# Shaping a minibinder for a Slackia YraN family protein

The target is a YraN family protein from Slackia.

Target sequence: MCNNSLFEKAVKASARFLERRGYEVAEQNWSPEGSDESVPLIAYDDDTLVFIDVKVRNGAEGFAPEAETDREAMEVLAAKYLAETDVDPDFRVRFDIISMMVIAESRALLRHHINAFSEAA

Starting binder sequence: NPVVLKFKDPDNGVKVQFVFTSSNLEETKKNEKKILDEFRKLLSARGFKRFVKKFRLILRILLRVLRRQ

This is the structural model for those sequences.
């Protein structure tokens, strides 16, 4: 089993977490046409379109820091999504990070960093 | 690195490709009116208003990306 399997489980678990909190999940692992890069989750939080990176680590490693998210890559992927799909442009755009830490076979801790890209330098 | 965007409007059958770089982003902003005038010819009044909002949102995002280098 590889990191891809753990990541896929993390994305599915994150999607369920978001749905329980009232989000509408629009995409899991969305990629632009012809690209191998993907956005782990795209979801609506009320009138906001949210692009969500998902990080997962085994518990011995702790939570992944926010700096591990490639902000530029996520922002470019969001621009591509907006261009390629029929999204209502009146929606706000937000970038979140979900970090998961696996502590047992079927248990994980989850942190949801809402609006992780909010500060511009 | 260039950013290639493929604008799609399935209701009007419009597909257009833009290539953005840090060097051409200022030129794109200067030529915004000319670009938008071309799309006004292709889209309904409602479709054009939506395109303008979408185009400007995307430019705002890309400015943050390309200036952060």
């Amino acid at each position: 089993m590889c990191n891809n399997s753990l990541f896929e489980k993390a994305v599915k678990a994150s999607a369920r977490f978001l749905e329980r909190r009232g989000y509408e999940v629009a995409e899991q692992n969305w990629s632009p046409e012809g690209s191998d890069e993907s956005v782990p989750l795209i979801a609506y939080d009320d009138d906001t379109l949210v692009f969500i990176d998902v990080k997962v680590r085994n518990g011995a490693e702790g939570f992944a820091p926010e700096a591990e998210t490639d902000r530029e890559a996520m922002e470019v992927l969001a621009a591509k999504y907006l261009a390629e799909t029929d999204v209502d442009p009146d929606f706000r755009v937000r970038f979140d990070i979900i970090s998961m830490m696996v502590i047992a076979e079927s248990r994980a801790l989850l942190r949801h960093h809402i609006n992780a890209f909010s500060e511009a330098a | 690195n260039p950013v290639v965007l493929k604008f799609k409007d399935p209701d009007n059958g419009v597909k257009v490709q833009f290539v953005f770089t840090s060097s051409n982003l200022e030129e794109t902003k200067k030529n915004e009116k000319k670009i938008l005038d071309e799309f006004r010819k292709l889209l309904s009044a409602r479709g054009f208003k939506r395109f303008v909002k979408k185009f400007r949102l995307i430019l705002r995002i890309l400015l943050r990306v390309l200036r952060r280098q």

Every structure and effect here is computed by a prediction model, with no binding measured.

## The first strand and second helix

Q: What happens with phenylalanine in place of binder Leu5, which rests on target Ala79 and Lys80, and tyrosine in place of Phe18, which has no consistent target contact?

A: Predicted binding is much weaker, so the starting design remains the template, the best so far and the base for further edits. No reliable binding arrangement emerges, leaving the cause unclear.

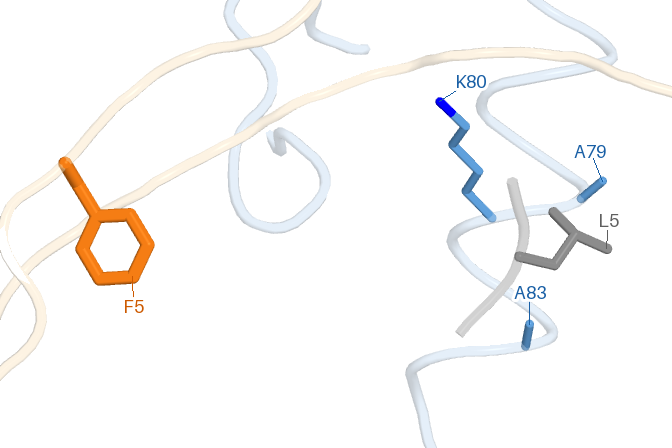
Phenylalanine (orange) in place of Leu5 (gray), overlaid on the template's pose beside target Ala79, Lys80 and Ala83 (blue). In every panel, a dashed line is a polar contact in that particular model; the text follows the consensus of the predictions, so the two can differ.

Q: Binder Lys6 grazes target Glu33, Ala83 and Glu84, while binder Ile58 sits against target Ala79, Leu82 and Ala83. What about arginine in place of Lys6 and leucine in place of Ile58?

A: This candidate is a poorer predicted binder. Both positions keep their partners, and binder Arg68 gains a salt bridge to target Glu72, but binder Lys8 and Leu62 lose their packing against target Glu84 and Ala79, respectively. Leucine's different branching may disturb the fit.

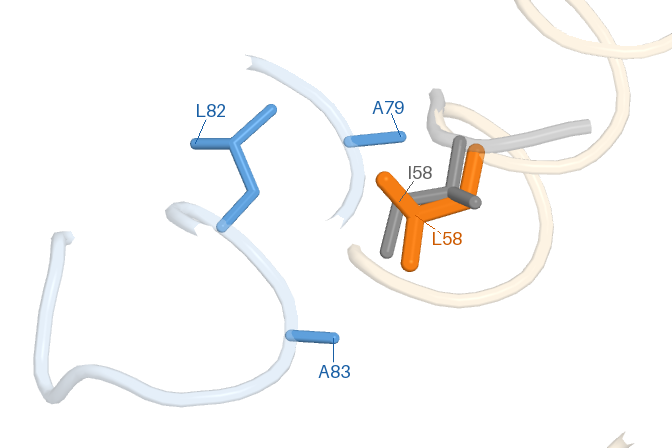
Leucine in place of Ile58, with target Ala79, Leu82 and Ala83.

Q: What if arginine in place of Lys6 comes instead with lysine in place of Pro10, a binder loop residue without a regular target partner?

A: Predicted binding is improved, and both edits enter the template. Lys10 brushes target Asp86, plausibly drawn by its negative charge, and binder Arg68 again pairs with target Glu72. The previous candidate also has Arg6, so the difference probably lies in adding Lys10, keeping Ile58, or both.

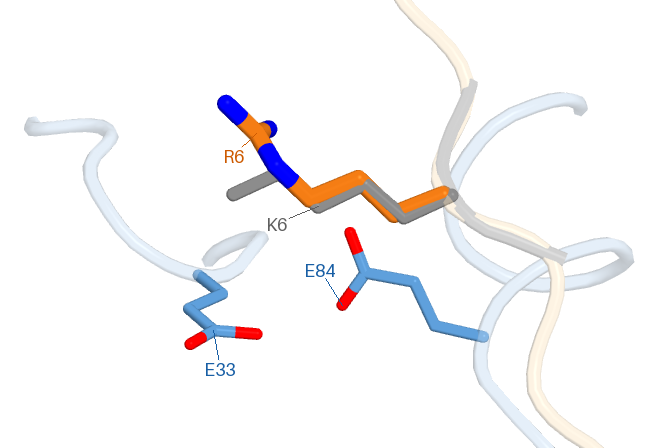
Arginine in place of Lys6, with target Glu33 and Glu84.

Q: Binder Leu5 meets target Ala79 and Lys80, and binder Val65 meets target Glu72 and Glu75. How do phenylalanine in place of Leu5 and isoleucine in place of Val65 fare?

A: Predicted binding is stronger, and both edits are kept. The larger Ile65 also reaches target Val76, while Phe5 settles on target Ala83. Binder Lys10 forms a salt bridge with target Asp86, and binder Lys54 adds a hydrogen bond to target Val87's backbone.

The strand's contacts shift: binder Val3 trades target Val76 for Lys80, while binder Phe7 and Lys8 lose target Ala83 and Glu33, respectively. Since the first candidate also has Phe5, its effect may depend on context, or Tyr18 may explain that earlier loss.

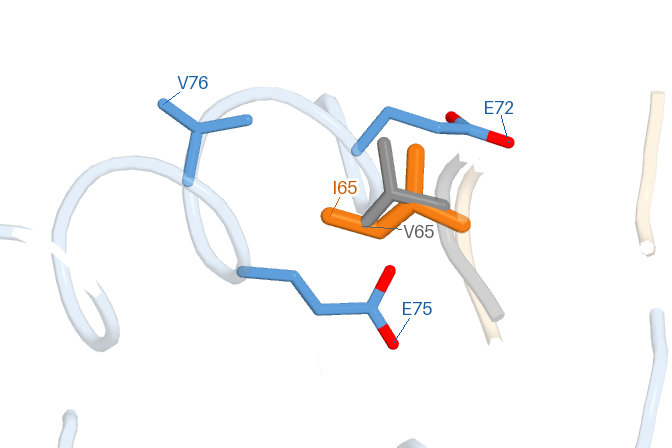
Isoleucine in place of Val65, with target Glu72, Glu75 and Val76.

## The target's helix and acidic loop

Q: What follows from proline in place of Val3, glutamine in place of Arg50, asparagine in place of Lys54 and valine in place of Ile58? In order, the old residues touch target Lys80; Asp86 and Pro89; the backbone of Leu82, Thr85 and Val87; and Leu82 and Ala83.

A: Predicted binding is greatly reduced, with no dependable pose. Removing two positive charges beside an acidic loop is one likely cause, and proline may distort the strand.

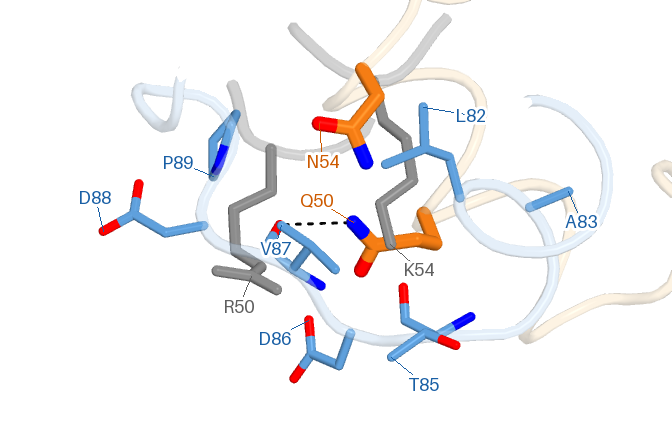
Asparagine in place of Lys54 and glutamine in place of Arg50, with target Leu82, Thr85, Asp86, Val87 and Pro89.

Q: How about aspartate in place of Val3, which touches target Lys80, and asparagine in place of Ile61, which leans on target Glu75?

A: The predicted effect is strongly negative, and the binder's placement is uncertain. Charged side chains also have carbon stems, which may suit nonpolar partners better than these polar ones.

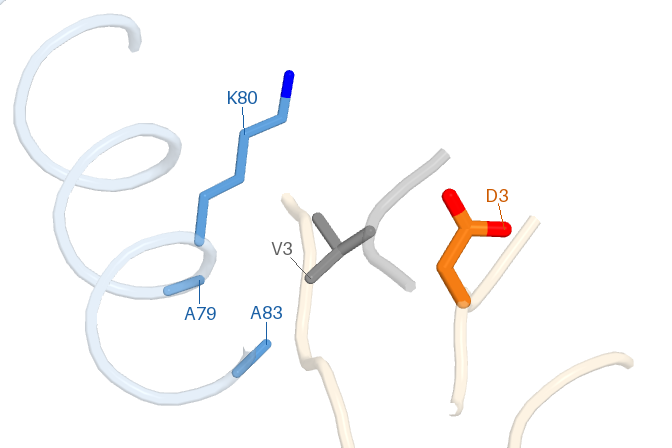
Aspartate in place of Val3, overlaid on the template's pose beside target Ala79, Lys80 and Ala83.

Q: Binder Lys10 pairs with target Asp86, and binder Arg64 lies near the similarly charged target Arg71. What do methionine in place of Lys10 and alanine in place of Arg64 do?

A: They are predicted to weaken binding sharply, leaving no trustworthy contacts. Losing the salt bridge may outweigh any relief from repulsion.

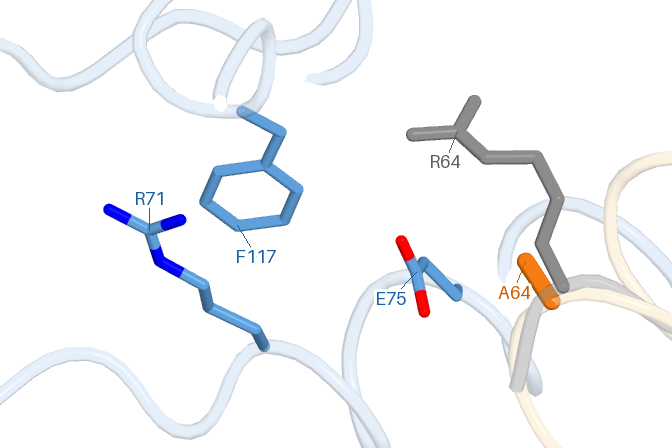
Alanine in place of Arg64, with target Arg71, Glu75 and Phe117.

Q: Binder Arg50 and Lys54 engage the target loop, while binder Ile58 and Ile65 lie along the target helix. What about phenylalanine in place of Arg50, isoleucine in place of Lys54, and leucine in place of both Ile58 and Ile65?

A: This is a far poorer predicted binder, without a settled pose. Hydrophobic side chains cannot supply the loop's salt bridge or hydrogen bonds, which probably contributes.

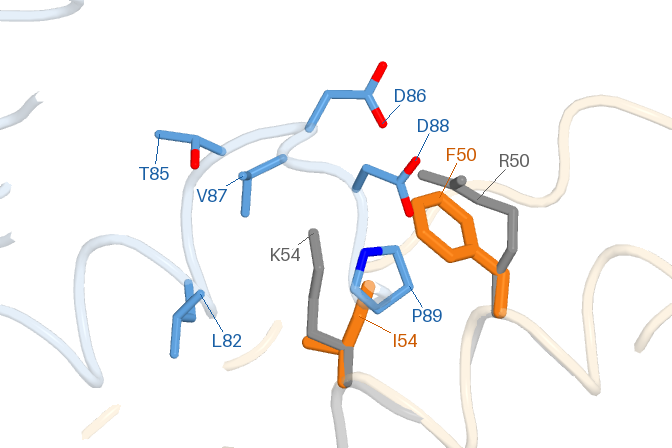
Phenylalanine in place of Arg50 and isoleucine in place of Lys54, overlaid on the template's pose beside target Thr85, Asp86 and Val87.

Q: What comes of tryptophan in place of Pro2, which skims target Lys80, and phenylalanine in place of Ile58, which contacts target Leu82 and Ala83?

A: Predicted binding is much weaker. An aromatic ring may be too bulky between the helices, though the modelled complex is too uncertain to show this.

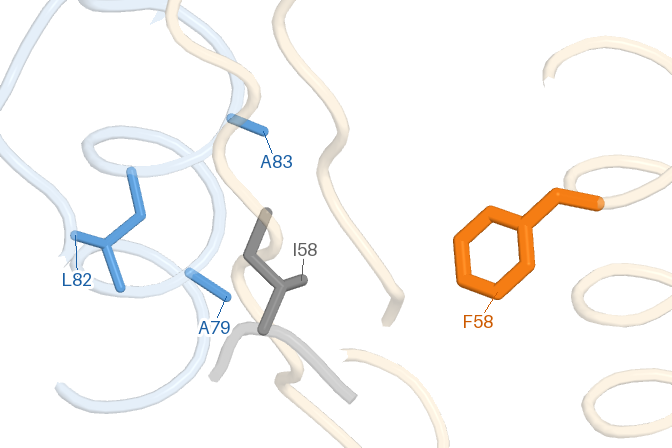
Phenylalanine in place of Ile58, overlaid on the template's pose beside target Ala79, Leu82 and Ala83.

Q: What about alanine in place of Phe5, tyrosine in place of Arg50, glutamate in place of Lys53 and threonine in place of Ile65? The old residues respectively contact target Ala83; Asp86 and Pro89; Pro89 and Asp90; and Glu72, Glu75 and Val76.

A: Predicted binding is severely reduced, and no clear arrangement appears. Glu53 may repel target Asp90, while the other edits give up nonpolar surface and a salt bridge.

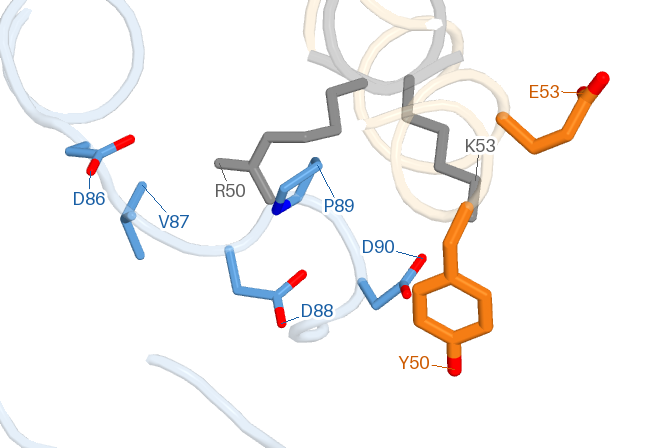
Tyrosine in place of Arg50 and glutamate in place of Lys53, overlaid on the template's pose beside target Asp86, Pro89 and Asp90.

## The nonpolar core and its edges

Q: Binder Val3 touches target Lys80, and binder Leu57, Ile58 and Ile61 together cover target Glu75, Leu82, Ala83 and Val93. What happens with serine in place of Val3, phenylalanine in place of Leu57, valine in place of Ile58 and threonine in place of Ile61?

A: The predicted effect is heavily negative, with no credible pose. Enlarging one core side chain while shrinking two may spoil the fit.

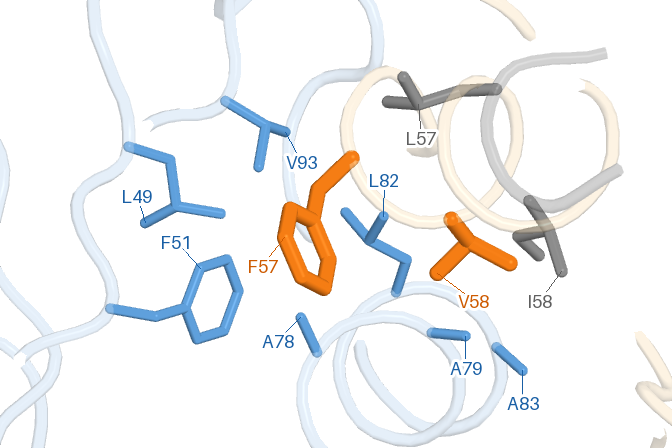
Phenylalanine in place of Leu57 and valine in place of Ile58, with target Ala79, Leu82, Ala83 and Val93.

Q: How about glutamate in place of Asn1, which hydrogen bonds to target Lys80, and isoleucine in place of Leu62, which rests on target Ala79?

A: Predicted binding is far weaker, and there are no reliable contacts to explain it. Isoleucine branches nearer the backbone and might fit poorly here.

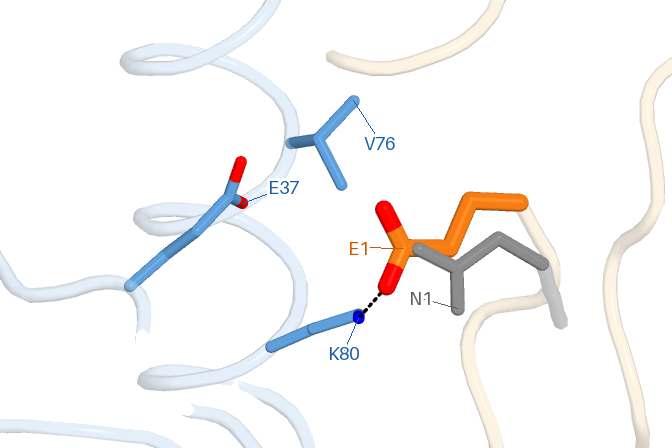
Glutamate in place of Asn1, with target Glu37, Val76 and Lys80.

Q: Binder Lys53 touches target Pro89 and pairs with Asp90, while binder Ile58 meets target Leu82 and Ala83. What do glutamate in place of Lys53 and methionine in place of Ile58 bring?

A: The candidate is a much poorer predicted binder and cannot be placed with confidence. Charge repulsion is a likely contributor, and flexible methionine may pack less snugly.

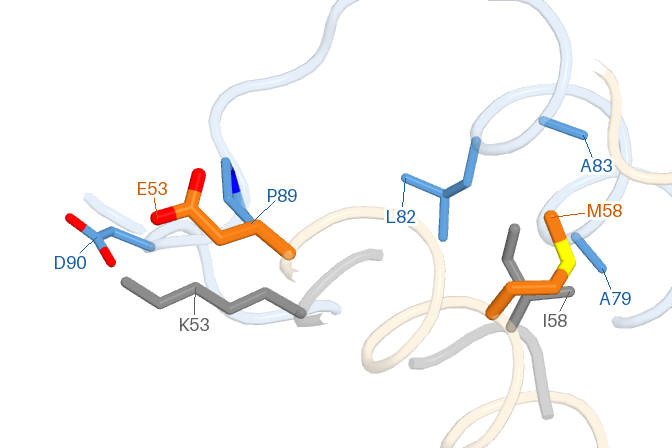
Methionine in place of Ile58 and glutamate in place of Lys53, with target Leu82, Ala83, Pro89 and Asp90.

Q: What about valine in place of Pro2, which grazes target Lys80, and glutamate in place of Arg68, which lies against target Arg71 and pairs with Glu75?

A: Predicted binding is reduced. Val2 keeps its faint contact, but Glu68 faces the like charges of target Glu75 and Glu119. That repulsion seems to outweigh a new salt bridge from binder Arg64 to target Glu75.

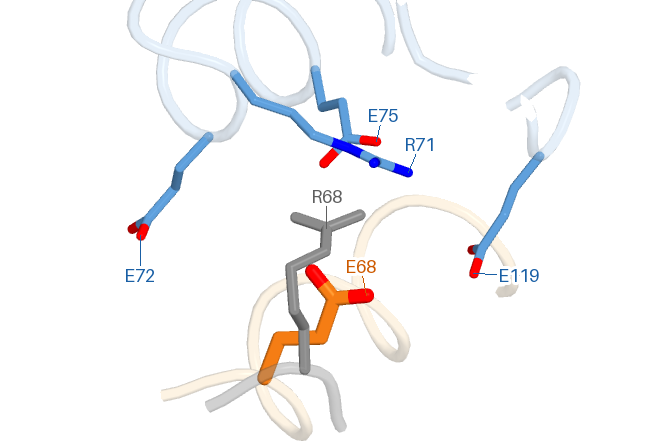
Glutamate in place of Arg68, with target Arg71, Glu72, Glu75 and Glu119.

Q: How do methionine in place of Ile58 and phenylalanine in place of Leu62 fare, where the old pair covers target Ala79, Leu82 and Ala83?

A: They are predicted to weaken binding greatly, and the pose is unresolved. The target's alanines probably let the helices approach closely, leaving little room for longer side chains.

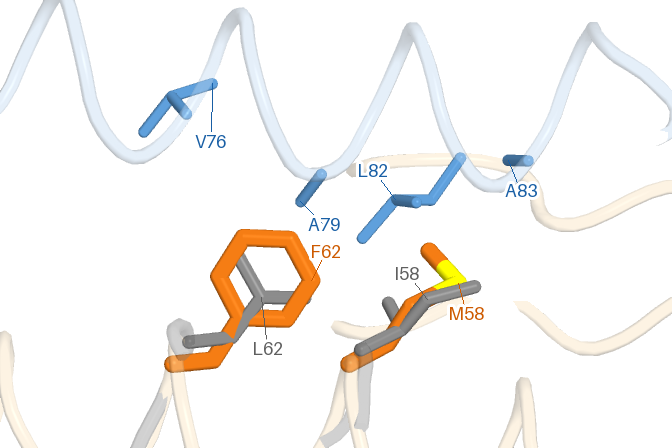
Methionine in place of Ile58 and phenylalanine in place of Leu62, with target Val76, Ala79, Leu82 and Ala83.

Q: What follows from glycine in place of Pro2, lysine in place of both Glu26 and Leu42, and threonine in place of Ser44? Pro2 brushes target Lys80, and the others have no lasting target contact.

A: Predicted binding is improved, and all four edits join the template. Their own contacts are unchanged, but binder Val3 gains target Ala79, binder Ile61 gains target Val93, and binder Ile65 loses target Val76. Added positive charge may suit this acidic site, or glycine may free the strand, but no edit can be singled out.

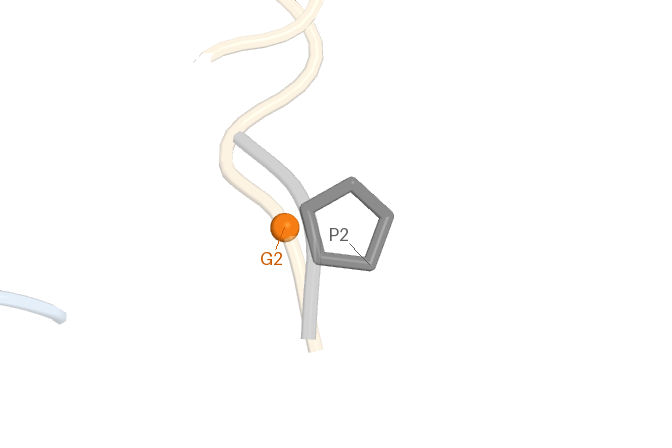
Glycine in place of Pro2, with no target residue near enough to draw.

Q: What about leucine in place of Phe5, glutamine in place of Lys53, leucine in place of Ile61 and tyrosine in place of Leu62? The old residues respectively touch target Ala83; Pro89 and Asp90; Glu75 and Val93; and Val76 and Ala79.

A: Predicted binding is much weaker. Leu5 keeps target Ala83, but Gln53 offers target Asp90 a hydrogen bond instead of a salt bridge, Leu61 switches to target Phe95, and Tyr62 only skims target Val76. Binder Arg50 gains target Pro89, while binder Lys54 loses its bond to target Val87. Looser packing and reduced charge attraction probably combine.

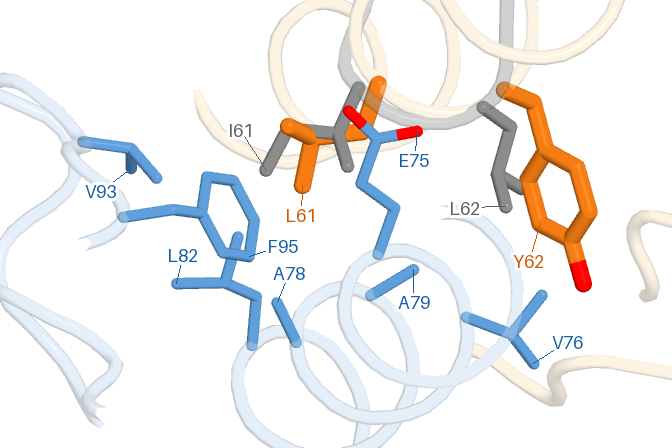
Leucine in place of Ile61 and tyrosine in place of Leu62, with target Val76, Ala79, Val93 and Phe95.

## The whole interface

The best design, a far better predicted binder than the start, has a confidently modelled interface and carries Gly2, Phe5, Arg6, Lys10, Lys26, Lys42, Thr44 and Ile65.

Final binder sequence: NGVVFRFKDKDNGVKVQFVFTSSNLKETKKNEKKILDEFRKKLTARGFKRFVKKFRLILRILLRILRRQ

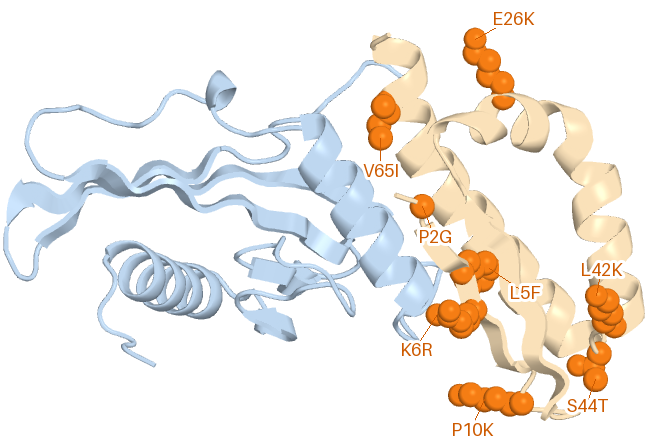
The final complex, with the target pale blue, the binder pale orange and side chains that differ from the start as orange spheres.

The predictions favor a closely fitted nonpolar face against the target helix from Glu72 to Ala83 and nearby Val93. Binder Leu57, Ile58, Ile61, Leu62 and Ile65 supply it, flanked by Val3 and Phe5. Every candidate replacing Ile58, Ile61 or Leu62 has weaker predicted binding, although none of those edits comes alone.

Around that face, they favor long, positive side chains: binder Lys10 and Arg50 for target Asp86, binder Lys53 for target Asp90, binder Lys54 for the target backbone at Leu82, Thr85 and Val87, and binder Arg68 for target Glu75 and Glu119. They argue against neutralizing or reversing these charges, and against aromatic, polar or differently branched replacements along the binder helix's nonpolar face.